Student: The target is flagellar protein FliL from Budvicia aquatica: MNTEGYEHYLLLDLALTASNEELANKVESAIPLIQSSTVNLLTNMNYSDIRSMSVVELRQKLLDEYKKAYEELKMTVTFNDVLISKMVFQ

The starting nanobody, numbered sequentially, is: DVQLVESGGGLVHPGGSLRLSCAASGRTFSTYTMGWFRQAPGKDREFVAAISRNGGRTYYADSVQGRFTISRDNDKNSVYLQMNSLKPEDTAVYYCAASSKILLGSAPEFFDYWGRGTQVTVSS

Predicted complex (target, then binder):
Amino acid sequence: MNTEGYEHYLLLDLALTASNEELANKVESAIPLIQSSTVNLLTNMNYSDIRSMSVVELRQKLLDEYKKAYEELKMTVTFNDVLISKMVFQ
Amino acid sequence: DVQLVESGGGLVHPGGSLRLSCAASGRTFSTYTMGWFRQAPGKDREFVAAISRNGGRTYYADSVQGRFTISRDNDKNSVYLQMNSLKPEDTAVYYCAASSKILLGSAPEFFDYWGRGTQVTVSS
């Protein structure tokens, strides 16, 4: 499921990891939060800044945003990592 | 580790239907996101459908949306692809795949285990 910050400008292909089945199920339940956090982060950045970022930099910004969203809702973080398969700019 | 074996492929006329099955063996089937990919000769392997570990989320490529349905049966350690209204462009080798990750996308590199494939041919 790809996430776009602006119409037709960015396609992201993402996955999350978790340490065990119980934690993975909790991450699965939180996918709507993760998706909304992704959109929120990207819509608050301008396109040229995103385009100049490496995959490593964007991965870290996504991780930070997800952890912030979890903390604001008083949720314990259940994922280990976010993986980016591709970034497609148009 | 998990081993995947596809079945149910064959020859069918345009407009027909087929149901593919993928039997999983090895560790607990319910811990994997399952997917189907396909590859036509001379083309890249493309995503077809995926289903979350508990079955609550399903994903489809635009080209098959509304015609194909992915499902899973944890009692039988199996995932299925019901293919309706088949078109000649659906002709391909269909692969079952499994991932230990929680997927928000459809990239093949997110899938850790792959079957050997089953041929589907849609032809007059």

Tutor: Every structure and binding verdict here comes from prediction, not measurement.

Student: Binder Leu104 and Gly105 form backbone hydrogen bonds with target Leu14, and Leu104 also rests against FliL's Leu14, Ile31 and Gln35. Does p.Leu104Phe/p.Gly105Ala enhance affinity over the start?

Tutor: No, predicted affinity is greatly diminished. No reliable binding mode emerges; the extra bulk may disturb the backbone pairing.

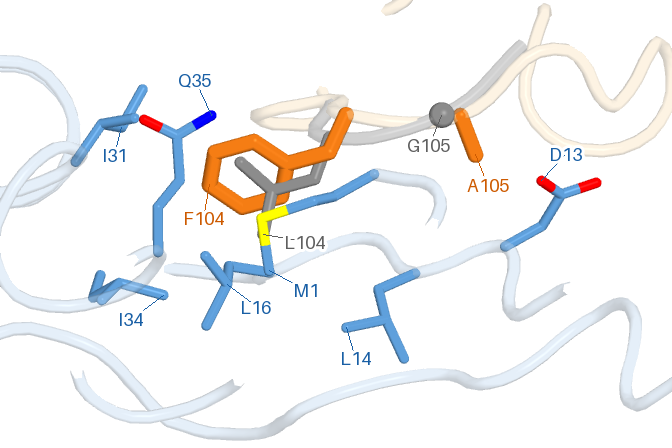
p.Leu104Phe/p.Gly105Ala beside target Leu14, Ile31 and Gln35, with old side chains gray, new ones orange and target residues blue. Here and below, any dashes link polar atoms that lie close in one sampled model; the text follows the consensus of the predictions, so the two can differ.

Student: Binder Arg53 grazes target Ala24, Asn25 and Glu28. Does p.Arg53Ile/p.Gly105Ser, which also changes that glycine, compromise recognition?

Tutor: Yes, predicted recognition is severely compromised. The binder's placement is uncertain, and either substitution could be responsible.

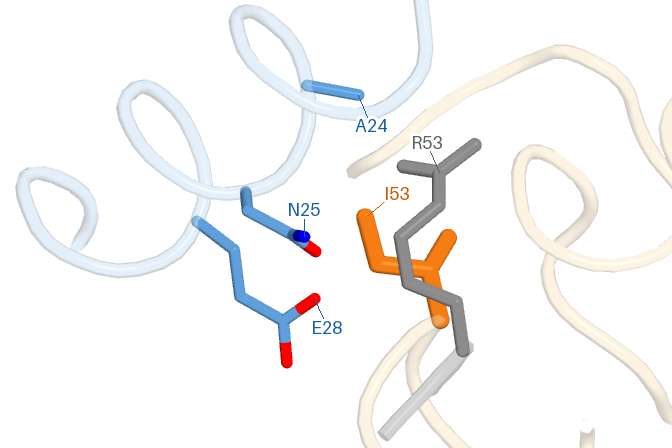
p.Arg53Ile near target Ala24, Asn25 and Glu28.

Student: Binder Ser52 brushes target Glu28, while Lys101 lies against target Ala15 and Leu83. True or false: p.Ser52Tyr/p.Lys101Trp strengthens binding.

Tutor: False; modelled binding gets much weaker, with no dependable structure. Perhaps the large rings lack room.

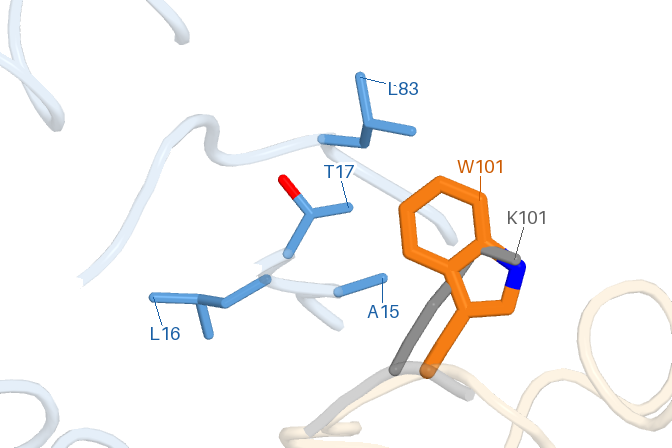
p.Lys101Trp near target Ala15, Thr17 and Leu83.

Student: Binder Arg57 forms a salt bridge with target Glu28 and touches target Ile31. How does replacing it alongside Ser52, in p.Ser52Thr/p.Arg57Thr, change affinity?

Tutor: The prediction lowers it. The new contacts are uncertain, but a short, neutral threonine cannot keep that bridge, which may explain the loss.

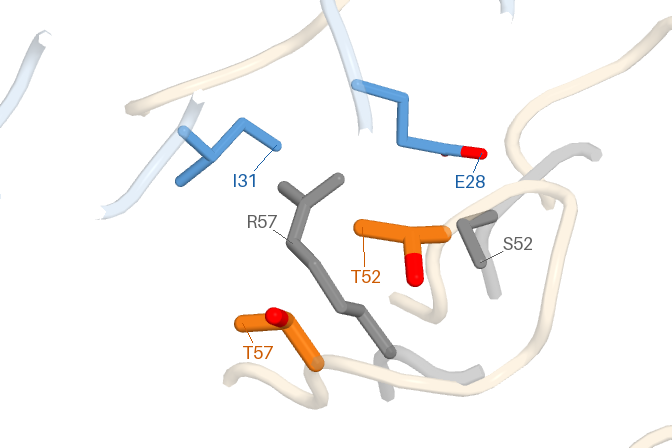
p.Ser52Thr/p.Arg57Thr beside target Glu28 and Ile31.

Student: Binder Ala107 touches target Asp13 and bonds to it through its backbone; Phe110 covers target Asp13, Leu14, Ala15, Leu83 and Ser85. Rate p.Ala107Leu/p.Phe110Ile: helps, hurts, or neutral?

Tutor: It hurts predicted binding badly, leaving no trustworthy complex. Branched isoleucine may cover these strands less well than a flat ring.

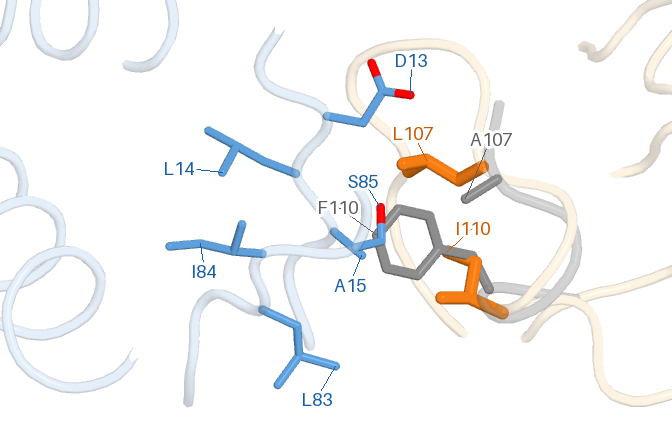
p.Ala107Leu/p.Phe110Ile near target Asp13, Ala15, Leu83 and Ser85.

Student: Binder Arg57 and Leu104 both touch target Ile31. If we swap in p.Arg57Lys/p.Leu104Gly, does the binder hold on differently?

Tutor: Yes, it is predicted to lose much of its hold, with no clear placement. Glycine removes leucine's hydrophobic side chain, a plausible cost.

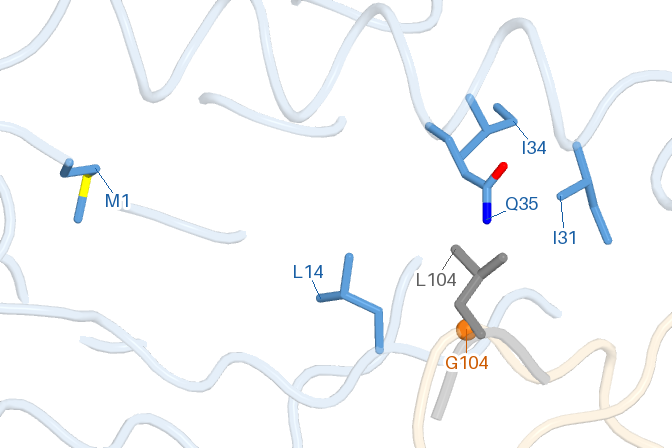
p.Leu104Gly near target Leu14, Ile31 and Gln35.

Student: Binder Thr31 leans on target Glu21; binder Ser99 has no consistent contact. Does p.Thr31Asn/p.Ser99Thr show enhanced affinity over the start?

Tutor: Yes, predicted affinity is enhanced, making this the current lead. Asn31 still touches target Glu21, and Thr99 finds no steady partner. Binder Ser30 gains a hydrogen bond to target Glu21, and Arg53 a salt bridge to target Glu28, so the benefit may be indirect.

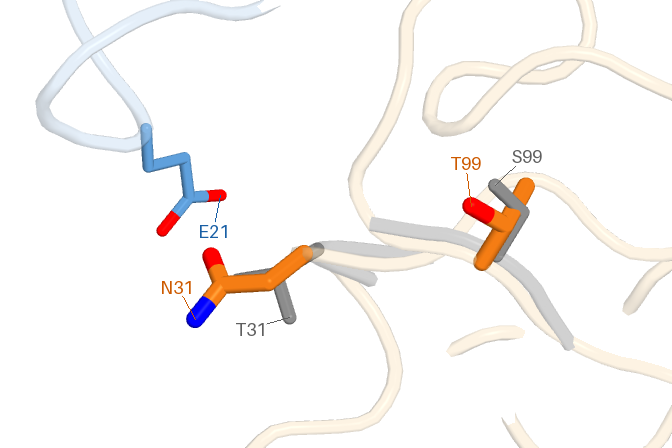
p.Thr31Asn/p.Ser99Thr with target Glu21.

Student: Binder Ile102 pairs backbones with target Leu16 and nestles among FliL's Leu16, Thr17, Ala24, Val27, Glu28 and Ile31. Does p.Arg53Lys/p.Ile102Tyr, which also changes the newly bridging arginine, compromise recognition?

Tutor: Yes, computed recognition suffers greatly, and no convincing complex forms. Tyrosine may be too large for that mostly hydrophobic pocket, though the lysine could contribute.

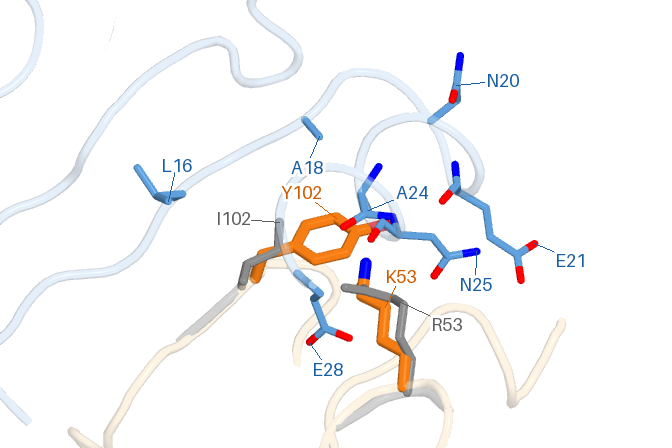
p.Arg53Lys/p.Ile102Tyr laid onto the earlier design's pose, near target Leu16, Ala24 and Glu28.

Student: In the current lead, Arg53 bridges to target Glu28 and Arg57 touches target Ile31. True or false: p.Arg53Lys/p.Arg57Lys strengthens binding.

Tutor: False; predicted binding gets weaker. Lys53 only skims the target helix, Lys57 has no steady contact, and binder Leu104 loses a backbone bond to target Met1. Charge is preserved, so arginine's reach or hydrogen bonding probably matters.

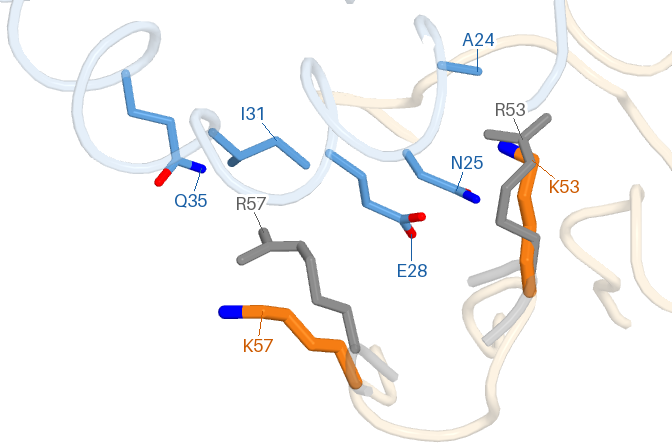
p.Arg53Lys/p.Arg57Lys near target Asn25, Glu28 and Ile31.

Student: Binder Ser106 just reaches target Asp13, and Ala107 sits against it. How does p.Ser106Thr/p.Ala107Ser change affinity?

Tutor: It is expected to raise it, and this becomes the current lead. Both contacts persist, and Ser107 adds a hydrogen bond to target Ser85. Its small hydroxyl may suit this polar patch, outweighing the loss of binder Leu104's bond to target Met1.

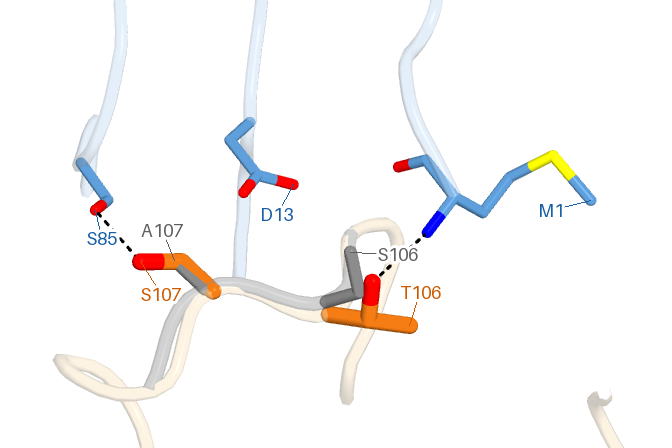
p.Ser106Thr/p.Ala107Ser beside target Met1, Asp13 and Ser85.

Student: Binder Thr33 grazes target Glu28; binder Pro108 has no lasting contact. Does p.Thr33Glu/p.Pro108Ala help, hurt, or stay neutral?

Tutor: It helps predicted binding, and both substitutions join the current lead. Glu33 sits near target Glu28, where like charges should repel. Binder Arg57 regains its bridge to that glutamate, while Arg53 and Ile102 stop packing against it. The bridge or a more flexible loop might compensate, but the contacts don't settle it.

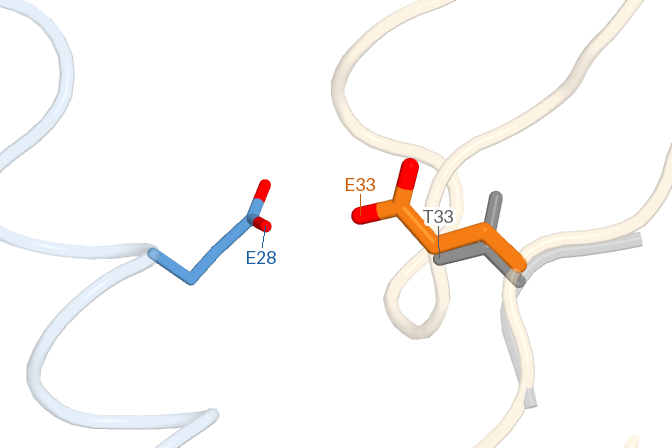
p.Thr33Glu beside target Glu28.

Student: Binder Ser30 hydrogen-bonds to target Glu21, and Lys101 still touches target Ala15 and Leu83. With p.Ser30Lys/p.Lys101Phe, does the binder hold on differently?

Tutor: Yes, its modelled hold is far weaker. Lys30 loses the bond, and binder Phe110 leaves target Leu83. Those losses seemingly outweigh Phe101's added contact with target Thr17 and binder Ser52's new hydrogen bond to target Glu28.

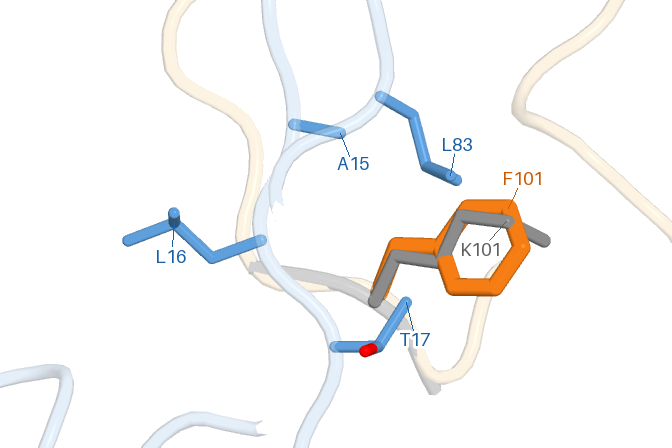
p.Lys101Phe near target Ala15, Thr17 and Leu83.

Student: Binder Gly105 pairs with target Leu14, and Phe110 covers the target's strands. Does p.Gly105Pro/p.Phe110Ile enhance affinity over the current lead?

Tutor: No, predicted affinity falls sharply, without a credible arrangement. Proline lacks an amide hydrogen and restricts the backbone, which could spoil the pairing; losing the ring may also matter.

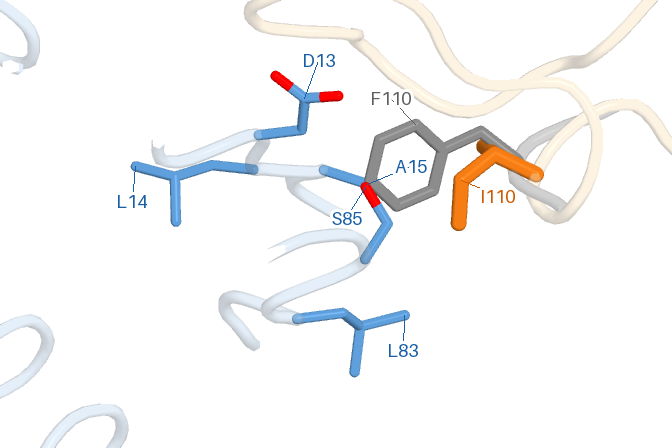
p.Phe110Ile near target Asp13, Ala15 and Leu83.

Student: Binder Thr28 brushes target Glu21, and Glu109 hydrogen-bonds to target Ser85. Does p.Thr28Arg/p.Glu109Thr compromise recognition?

Tutor: No, predicted recognition is essentially unaffected, so the current lead stays. Arg28 and Thr109 keep those contacts, perhaps explaining the tolerance, although binder Ser107 loses a hydrogen bond to target Asp13.

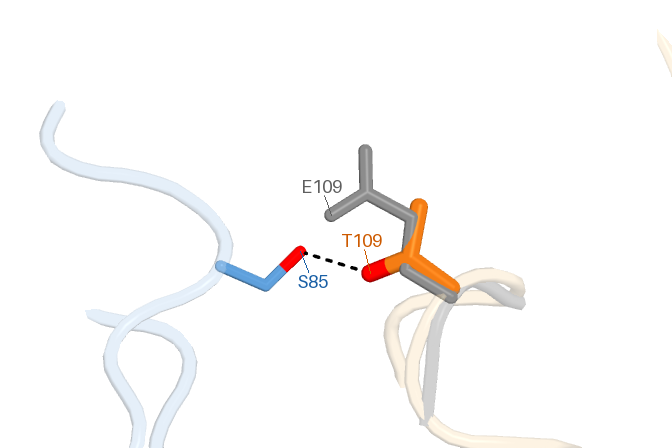
p.Glu109Thr beside target Ser85.

Student: Binder Asn31 touches target Glu21, and Gly105 bonds to target Leu14. True or false: p.Asn31Gly/p.Gly105Tyr strengthens binding.

Tutor: False; computed binding weakens. Gly31's backbone bonds to target Glu21, Tyr105 keeps the pairing while touching target Asn2 and Leu14, and binder Leu104 gains contacts with target Ile34 and Gln35. However, binder Ser107 loses its backbone bond to target Asp13, and Glu109 its bond to target Ser85, possibly the greater cost.

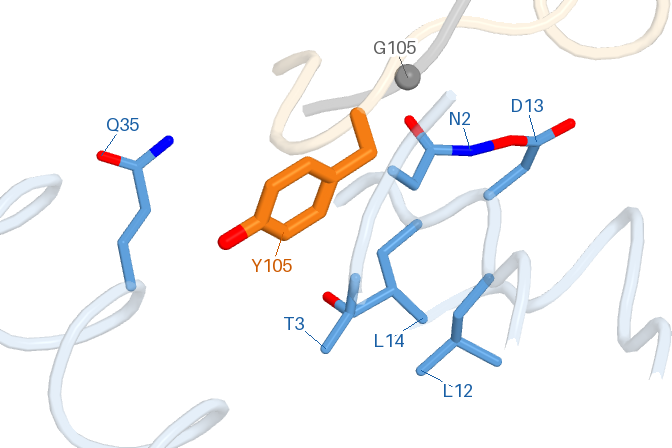
p.Gly105Tyr near target Asn2, Asp13 and Leu14.

Student: Binder Asn31 rests on target Glu21, and Leu104 on target Leu14 and Ile31. How does p.Asn31Ile/p.Leu104Phe change affinity?

Tutor: It is predicted to lower it greatly. The new isoleucine keeps its contact, and Phe104 additionally reaches target Leu16, Ile34 and Gln35. But binder Ile102 leaves target Thr17, and Ser107 loses its backbone bond to target Asp13, suggesting the ring displaces the loop.

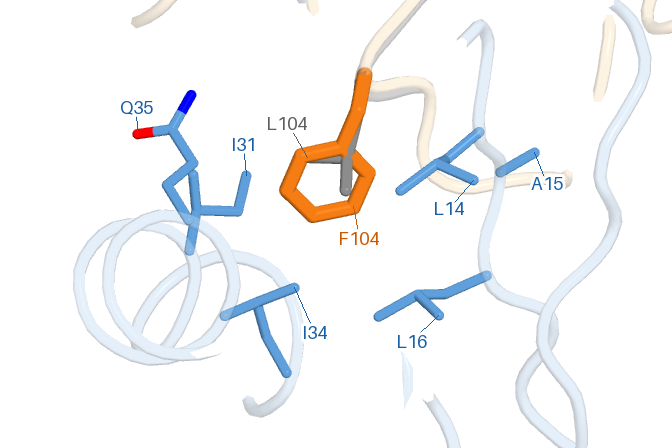
p.Leu104Phe among target Leu14, Leu16, Ile31, Ile34 and Gln35.

Student: Which design is best overall?

Tutor: The one carrying p.Thr31Asn/p.Thr33Glu/p.Ser99Thr/p.Ser106Thr/p.Ala107Ser/p.Pro108Ala, with a confidently modelled interface and far better predicted binding than the start: DVQLVESGGGLVHPGGSLRLSCAASGRTFSNYEMGWFRQAPGKDREFVAAISRNGGRTYYADSVQGRFTISRDNDKNSVYLQMNSLKPEDTAVYYCAATSKILLGTSAEFFDYWGRGTQVTVSS

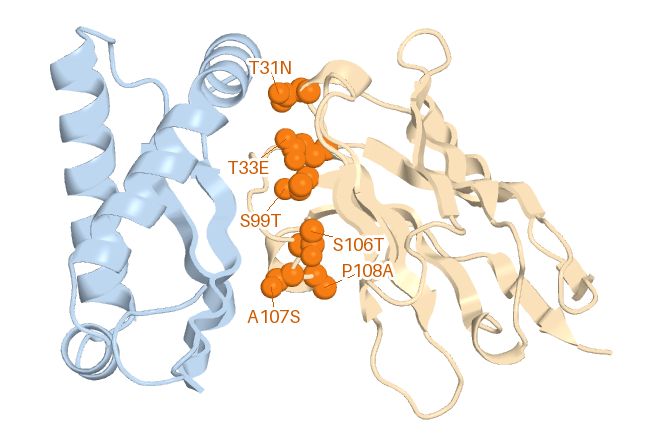
The final complex, with the target pale blue, the binder pale orange and side chains differing from the start as orange spheres.

Student: What does this target want from a binder?

Tutor: The predictions favor a CDR3 loop whose backbone pairs with target Leu14 and Leu16. On the binder, that means aliphatic Ile102 and Leu104 between the target's strand and helix, glycine at 105, and slender Lys101 and aromatic Phe110 over the strands.

Around that core, they favor polar partners: binder Ser107 for target Asp13 and Ser85, glutamate or threonine at 109 for target Ser85, Ser30 and Asn31 for target Glu21, and Arg57 for target Glu28.

They disfavor variants with aromatics at binder positions 101, 102 or 104, or with Gly105, Phe110, Arg53 or Arg57 replaced. Every step changes two residues, so these individual preferences are inferences. Overall, the predictions favor modest changes around the core over added bulk within it.